Mutating a minibinder against the RRM domain of a pig L1 protein

The surface that the binder covered comprised a β-strand of the target, two nearby helices and adjoining loops, with both hydrophobic and positively charged side chains on display. The target was the L1 transposable element RRM domain-containing protein of Sus scrofa, and the binder was a 68-residue minibinder with three strands of its own. All structures and outcomes below were computed, and none was confirmed by experiment.

Target sequence: MQTELRAVKTRMNNAEERISDVEDRIVEITQSGQQIENRIKKQESNIRNLWDNIKQTNLRIIGIPEGVEKDKGMENIFEEIIDGNFPNLKDTGFKIQEAQRAPNKLNPNRPTPRHIIIKMARVSDKERILKAARGKQNVT

Starting binder sequence: MKFYVLEIKLESDPESEEEIEKVIEEAEEKAKELLKENPGYESIALVDDDGNIYIFLFTEEELKKLLQ

This is the structural model for those sequences.
């Protein structure tokens, strides 16, 4: 009776130590998971910044009179340019994420129309336009 | 509308809208020179080293003044 009770007590103490070790490992796993999650969020932010930099190198159209986009729409203006110059791309189905005048405010002192900045919804669409433009390059 | 497409090298990386506009004004002058040298084109598409595409559209009146 005494020997069996002491053996049970020893096993209880060992079990408590193992429980404590498991609890410490759970804390370590939780902290490691937090670090991984923070790293993922950082990488998502880095990817987003890289995408924004790529979009900043999109198309800029100069010379379209103010207000024409209200009648035709920005997408139609873009499509007319592409159809006239890159007929190979005509049926590609480009998707514009954003098209706007820059700057947003008209400066009445400015004699020229504001530029139109076109951001493609897909980077691959911008790259196809760029590749087509480079393929048409006339170097003398 | 027919574009003359040319790849150019810009010597600076503009960091503001004002710097971008100044660079584009300089590129526009080069585009006008290219149109004088290549009659029959109505517009210029320039592509820089960074992959920026600049499309300069000119009215018929502007083209007439340019080719005087």
């Amino acid at each position: 009776m005494q020997t069996e009770l002491r053996a049970v007590k020893t096993r209880m103490n060992n079990a408590e130590e193992r429980i404590s070790d498991v609890e410490d490992r759970i804390v370590e796993i939780t902290q490691s998971g937090q670090q991984i999650e923070n790293r993922i969020k950082k990488q998502e932010s880095n990817i987003r910044n890289l995408w924004d930099n790529i979009k900043q190198t999109n198309l800029r159209i100069i010379g379209i009179p103010e207000g024409v986009e209200k009648d035709k729409g920005m997408e139609n203006i873009f499509e007319e340019i592409i159809d006239g110059n890159f007929p190979n791309l005509k049926d590609t189905g480009f998707k514009i994420q954003e098209a706007q005048r820059a700057p947003n405010k008209l400066n009445p002192n400015r004699p020229t129309p504001r530029h139109i900045i076109i951001k493609m919804a897909r980077v691959s669409d911008k790259e196809r336009i760029l590749k087509a433009a480079r393929g048409k390059q006339n170097v003398t | 509308m027919k574009f003359y497409v040319l790849e150019i090298k810009l010597e600076s990386d503009p960091e503001s809208e004002e710097e971008i506009e100044k660079v584009i004004e300089e590129a526009e002058e080069k585009a006008k020179e290219l149109l004088k040298e290549n009659p029959g084109y109505e517009s210029i598409a320039l592509v820089d080293d960074d992959g920026n595409i600049y499309i300069f559209l000119f009215t018929e009146e502007e083209l007439k003044k340019l080719l005087q």

In the starting model, the binder's third strand ran alongside target Arg60 to Ile62, its first strand reached target Asn85 and the helix bearing Ala133, and its first helix faced target Arg60 and Arg110. Every mutation was made in the binder, and each variant was compared with the baseline, the best design up to that point.

The first variant had leucine in place of Phe3 and aspartate in place of Glu11, and the pair was predicted to be helpful. On the first strand, Phe3 had rested against target Ile81 and Asn85, with a backbone hydrogen bond to the latter. Leucine kept only the packing with Asn85 but reached target Phe86, while binder Ile55 settled against target Leu59 and Ile61. The smaller side chain may have allowed a closer fit, although it was not tested apart from the loop mutation at 11, which made no lasting contact. Both entered the baseline.

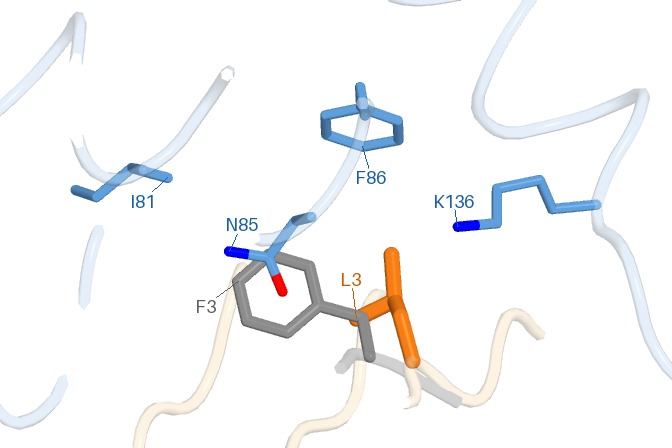
Leucine in place of Phe3 near target Ile81, Asn85 and Phe86, with the old side chain gray, the new one orange and target residues blue. Only one of the repeated predictions is pictured each time, with dashes for its possible hydrogen bonds; only those that persist from model to model count as bonds in the text.

Valine in place of Ile20, with glutamate in place of Ile53, was predicted to be very harmful. Ile20 had only grazed target Arg60. Ile53, on the third strand, had formed backbone hydrogen bonds with target Asn58 and Arg60 and nestled among target Leu59, Ile129 and Leu130. The variant could not be placed reliably on the target, plausibly because burying a carboxylate among hydrocarbon side chains is costly.

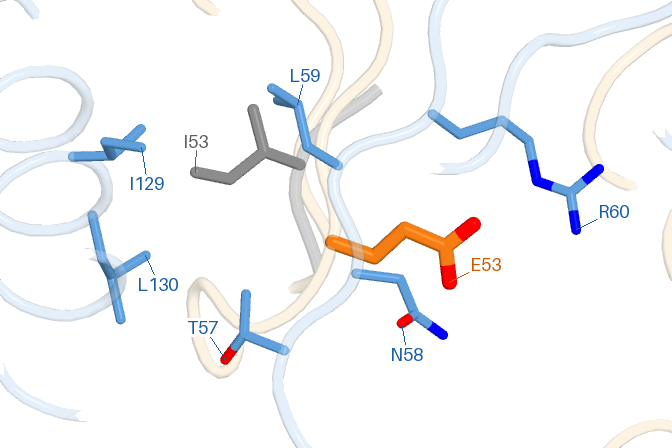
Glutamate in place of Ile53, laid onto the baseline pose near target Leu59, Ile129 and Leu130.

Next came valine in place of Ile44 and isoleucine in place of Val47, a combination predicted to be helpful. Both lay on the second strand, where position 44 had no persistent target contact. Val47 had hardly reached the target helix, whereas isoleucine, larger by one carbon, fitted against target Leu130 and Ala133. Binder Glu17 also gained contact with target Pro103. Better filling of a hydrophobic gap was a reasonable inference, and both mutations were carried forward.

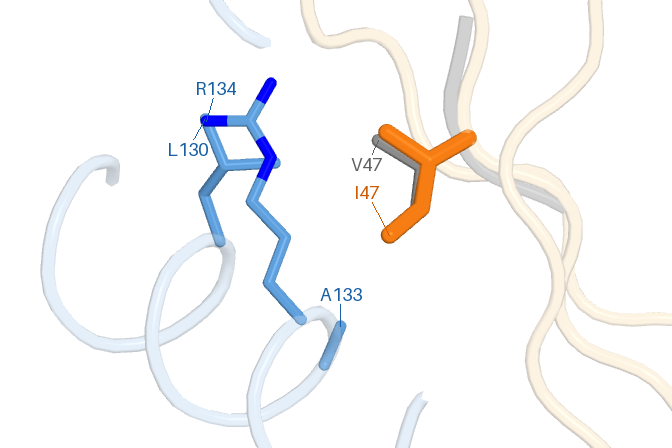
Isoleucine in place of Val47 beside target Leu130, Ala133 and Arg134.

Serine in place of Gly40 together with glutamate in place of Ile53 was predicted to be severely harmful. No dependable binding mode emerged. Gly40 had occupied a loop without stable target contacts, so suspicion again fell on the charge introduced among the hydrophobic neighbors of Ile53.

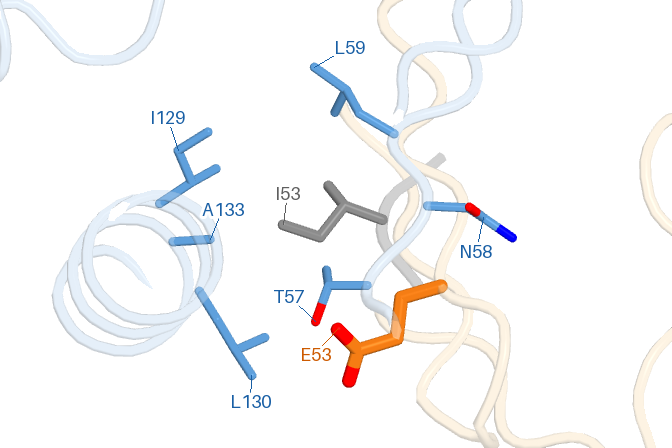
Glutamate in place of Ile53, superimposed on the baseline pose beside target Leu59, Ile129, Leu130 and Ala133.

A variant with proline in place of Val5, methionine in place of Ile47 and valine in place of Ile53 was predicted to be harmful. The binder adopted a different pose. Val5 had lain against target Ala133, Lys136 and Gln137 and hydrogen-bonded through its backbone to target Asn138. Neither Pro5 nor Val53 kept a steady contact, and Met47 left the target helix to pair with target Arg60. Proline lacks an amide hydrogen and may have disturbed the first strand, but the three effects could not be separated.

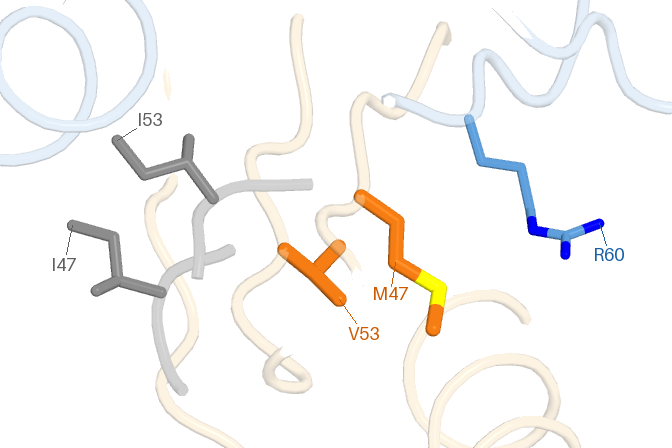
Methionine in place of Ile47 and valine in place of Ile53 near target Arg60, with the old binder laid onto the new pose.

With serine in place of Val5 and histidine in place of Asn52, the predicted effect was harmful. The pose changed here too. The small, polar serine merely brushed target Gln137 and Asn138, suggesting that valine's hydrophobic bulk had helped seat the strand. Asn52 had hydrogen-bonded to the backbone of target Asn58, whereas histidine bonded to target Arg134.

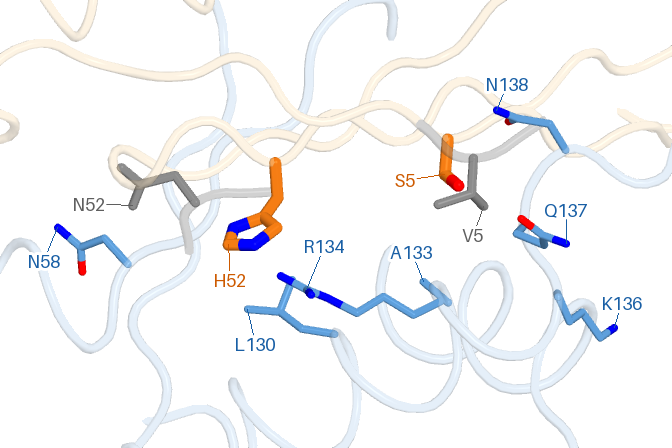
Serine in place of Val5 and histidine in place of Asn52, with target Asn58, Ala133, Arg134 and Gln137.

Proline in place of Tyr41 and glutamate in place of Ile47 were together predicted to be highly harmful. The model found no convincing pose. Proline could not supply the hydrogen bond that the loop tyrosine had made to target Asn138, and glutamate brought charge to a position that had faced target Leu130 and Ala133. Either change might have been responsible.

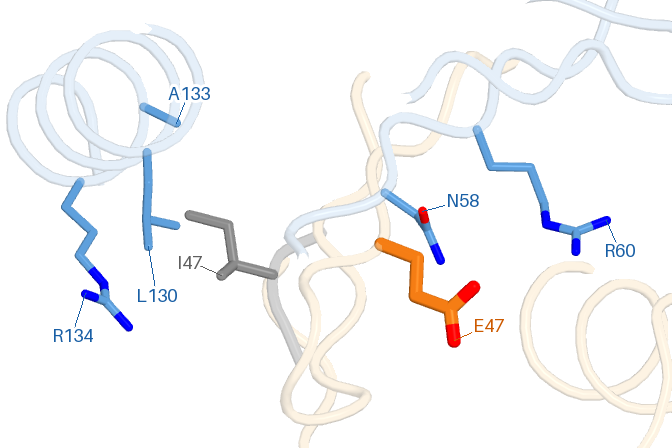
Glutamate in place of Ile47, laid onto the baseline pose near target Leu130, Ala133 and Arg134.

Another variant carried leucine in place of Glu7, glutamate in place of Asp50 and tryptophan in place of Tyr54, and was predicted to be very harmful. Leucine still touched target Arg134 and Gln137 but could not reproduce the salt bridge from Glu7 to that arginine. Glu50 gained a backbone hydrogen bond to target Lys126. Tryptophan lay against target Arg60 as tyrosine had, yet binder Glu17 lost its salt bridge to Arg60 and binder Ile24 lost touch with target Ile62. The larger ring may have crowded the binder helix.

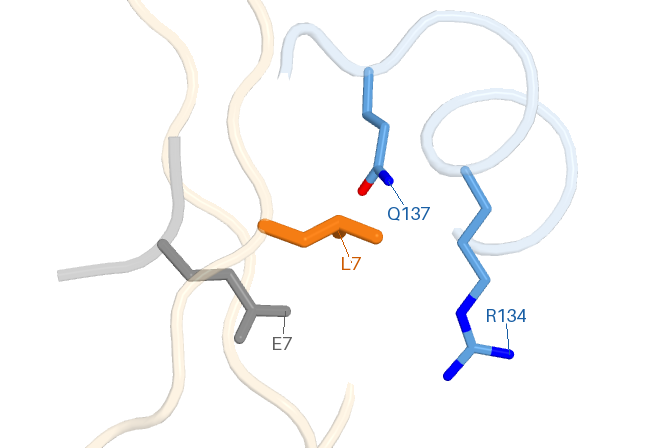
Leucine in place of Glu7 beside target Arg134 and Gln137.

Phenylalanine in place of Leu10, threonine in place of Ser16 and lysine in place of Glu28 were jointly predicted to be helpful. None of these positions, two in loops and one in the first helix, held a lasting target contact before or after, and binder Glu17 lost its contact with target Pro103. The contacts therefore did not explain the gain. All three mutations joined the baseline.

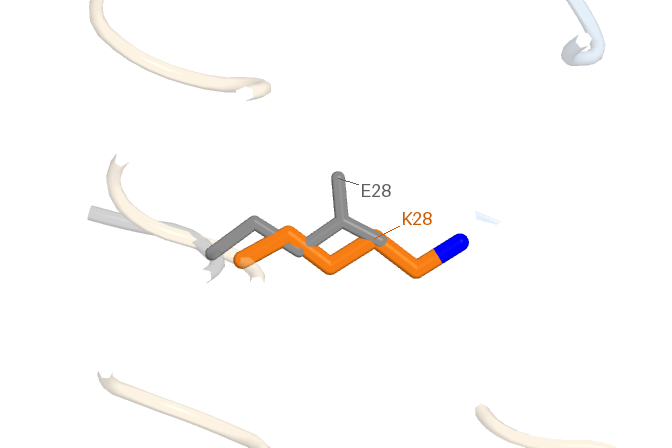
Lysine in place of Glu28, with no target residue near enough to be drawn.

The combination of tyrosine in place of Leu3, methionine in place of Val5 and aspartate in place of Ile20 was predicted to be strongly harmful. Tyrosine retained target Asn85 but lost Phe86, and methionine retained target Ala133 but lost Lys136 and Gln137. Asp20 formed a salt bridge to target Arg60 while the one from binder Glu17 disappeared. Binder Ser43 also lost its hydrogen bond to target Asn85. The new ion pair thus seemed only to replace an old one, while the larger side chains fitted less well.

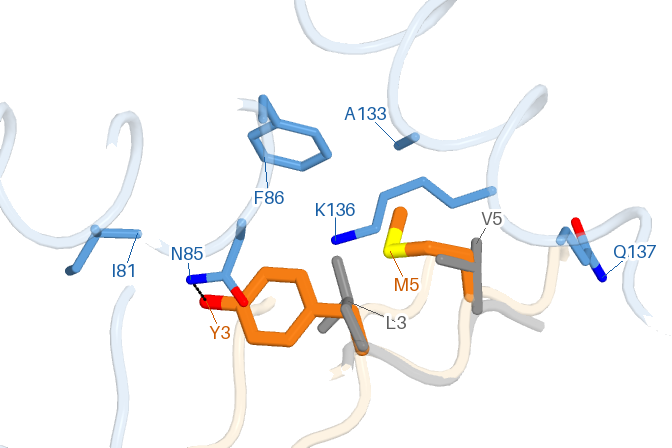
Tyrosine in place of Leu3 and methionine in place of Val5, with target Asn85, Phe86, Ala133, Lys136 and Gln137.

Lysine in place of Glu7, paired with tryptophan in place of Tyr54, was predicted to be very harmful. The charge reversal removed the salt bridge to target Arg134 and left only a glancing contact with target Gln137. Tryptophan stayed on target Arg60, but binder Ile24 again parted from target Ile62, and binder Ile55 from target Ile61. Since both tryptophan variants also lacked Glu7, the ring's own cost remained uncertain.

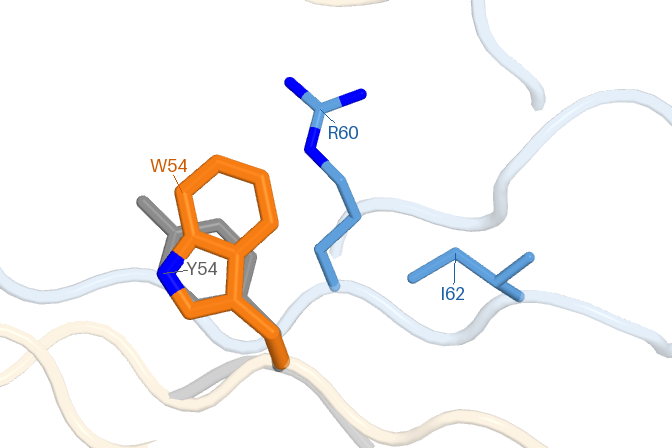
Tryptophan in place of Tyr54 beside target Arg60 and Ile62.

For leucine in place of Glu7, aspartate in place of Glu25 and asparagine in place of Asp50, the predicted result was harmful. Leucine touched target Gln137 but offered Arg134 no counter-charge. On the binder helix, Glu25 had hydrogen-bonded to target Thr112 and His115, which the shorter aspartate apparently could not reach. Position 50 gave up only a faint contact with target Thr57.

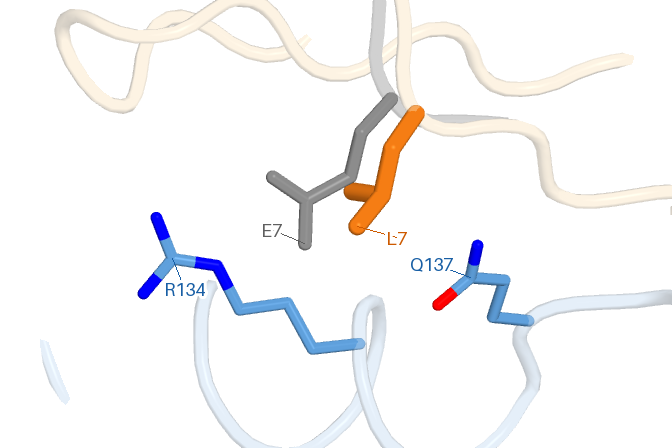
Leucine in place of Glu7, shown with target Arg134 and Gln137.

Alanine in place of Glu7, asparagine in place of Asp50 and proline in place of Ile55 made a variant predicted to be severely harmful. Ile55 had paired through its backbone with target Arg60 and Ile62, and its side chain had met target Leu59, Ile61 and Phe86. Proline, unable to donate a backbone hydrogen bond, lost this pairing and lay against target Ile61 and Ile64 as the pose shifted. Alanine gave up the salt bridge to target Arg134. New interactions, including Asn50 with target Lys126 and binder Asp49 with target Arg134, evidently did not compensate.

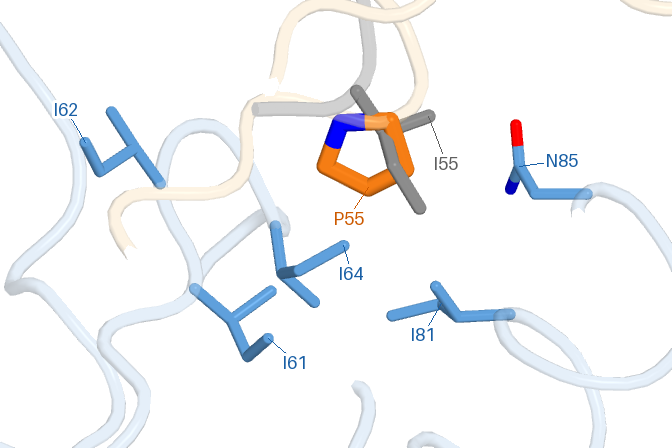
Proline in place of Ile55 near target Ile61, Ile62 and Ile64, with the old binder laid onto the new pose.

When the binder carried valine in place of Ile53 and proline in place of Tyr54, the change was predicted to be very harmful. No trustworthy complex resulted. Valine offered less bulk to target Leu59, Ile129 and Leu130, while proline removed the ring that had covered target Arg60 and probably distorted the pairing strand.

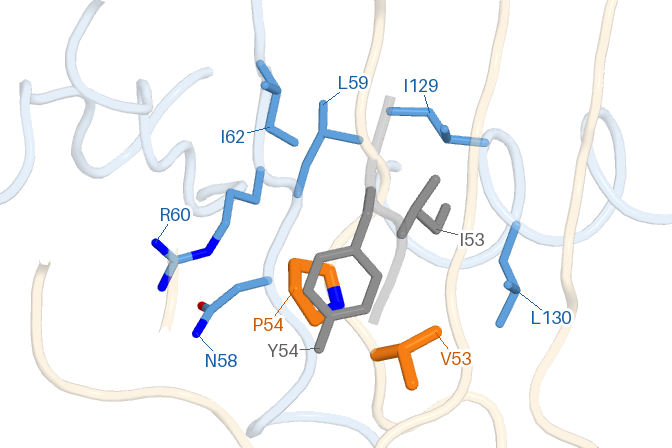
Valine in place of Ile53 and proline in place of Tyr54, laid onto the baseline pose near target Leu59, Arg60, Ile129 and Leu130.

Threonine in place of Ile53 with proline in place of Leu57 was predicted to be highly harmful. The binder's position became uncertain. Leu57 had hydrogen-bonded through its backbone to target Ile62 and fitted among target Ile61, Ile64 and Ile81. Proline there, and a polar hydroxyl at 53, may have loosened both ends of the third strand.

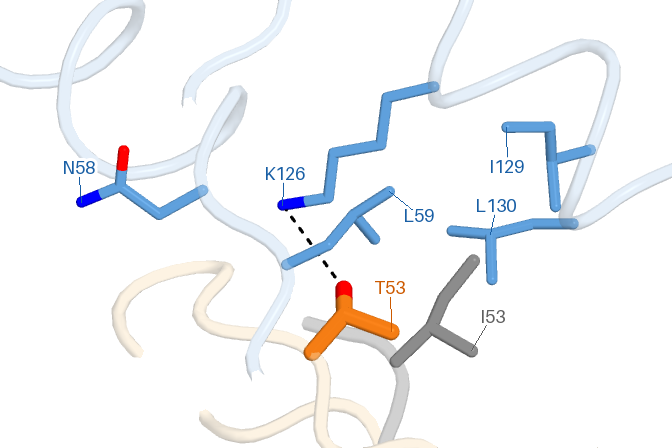
Threonine in place of Ile53 near target Leu59, Ile129 and Leu130.

Glutamate in place of Val5 and leucine in place of Ile53 were predicted to be strongly harmful in combination. Again there was no reliable pose. Glutamate put a charge where valine had covered target Ala133. Leucine preserved hydrophobicity at 53 but lacked the β-branching that suits a strand, although its separate effect was unknown.

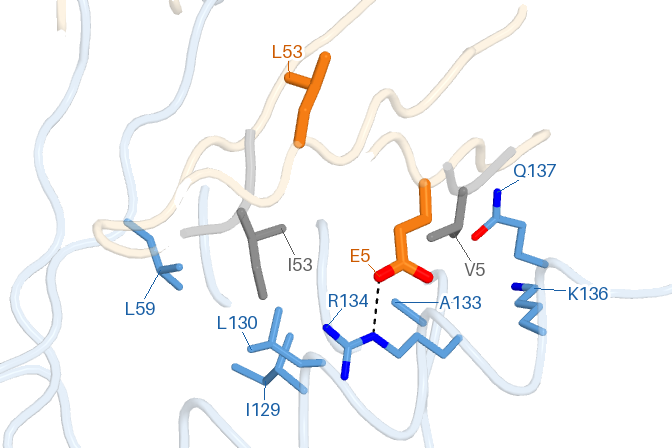
Glutamate in place of Val5 and leucine in place of Ile53, with target Leu59, Ile129, Leu130, Ala133 and Gln137.

Phenylalanine in place of Leu3, accompanied by phenylalanine in place of Glu25, was predicted to be harmful. Position 3 recovered its original contacts with target Ile81 and Asn85 but lost Phe86, and binder Ser43 no longer bonded to target Asn85. Phe25 made no steady contact, forfeiting the hydrogen bonds to target Thr112 and His115. Either loss could have contributed.

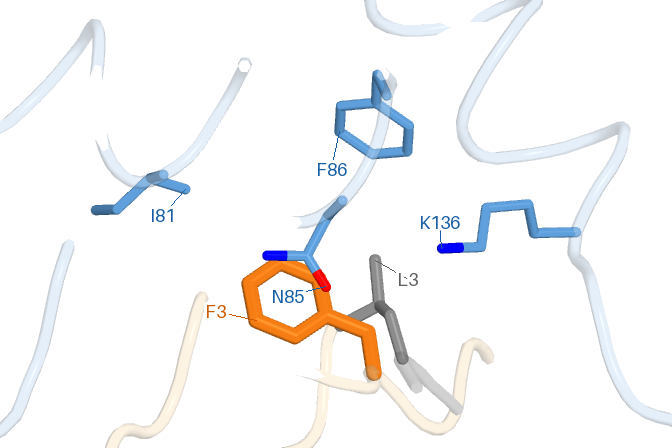
Phenylalanine in place of Leu3 beside target Ile81, Asn85 and Phe86.

A variant with valine in place of Ile24 and glutamate in place of Ile53 was predicted to be very harmful. It could not be positioned with confidence. Valine shortened a helix side chain that had reached target Arg60, Ile62 and His115. Glutamate at 53 had now given this result with three different partners, which strongly implicated the buried charge.

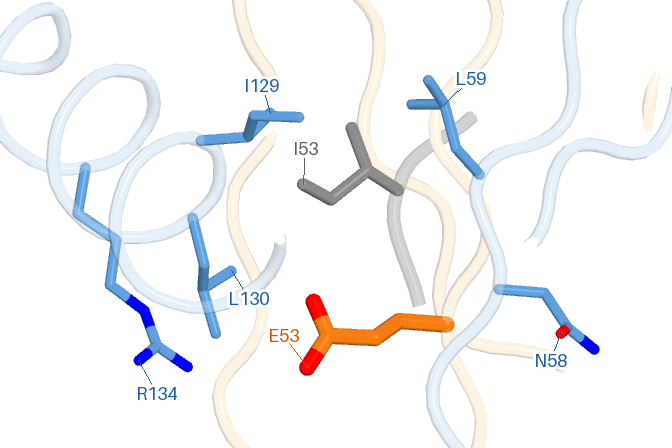
Glutamate in place of Ile53, superimposed on the baseline pose near target Leu59, Ile129 and Leu130.

The best design overall was thus the baseline containing Leu3, Phe10, Asp11, Thr16, Lys28, Val44 and Ile47. It was predicted to be far better than the starting binder, with a confidently modelled interface.

Final binder sequence: MKLYVLEIKFDSDPETEEEIEKVIEEAKEKAKELLKENPGYESVALIDDDGNIYIFLFTEEELKKLLQ

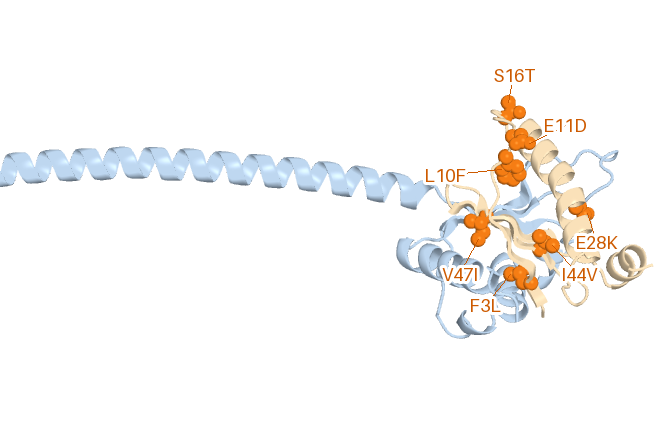
The whole final complex, with the target pale blue, the binder pale orange and side chains that differ from the start as orange spheres.

The predictions favored a binder whose residues 53 to 57 paired, backbone to backbone, with target Asn58 to Ile62. Along this strand, Ile53 filled the hydrophobic patch of target Leu59, Ile129 and Leu130, Tyr54 covered target Arg60, and Ile55 and Leu57 met target Ile61 and its neighbors. Modestly sized aliphatic side chains were favored around it: Leu3 at target Phe86, Val5 and Ile47 on the helix bearing target Ala133, and Ile24 at target Ile62. At the rim, the best design placed Glu7, Glu17 and Glu21 against target Arg134, Arg60 and Arg110, respectively, and Glu25 within hydrogen-bonding reach of target Thr112 and His115.

Because mutations always came in groups, the warnings were inferences. The predictions most clearly disfavored a negative charge at binder position 53. They also argued against proline in the contacting strands, polar or charged side chains at 5 and 47, larger rings at 3 and 54, and the loss of glutamate at 7 or 25.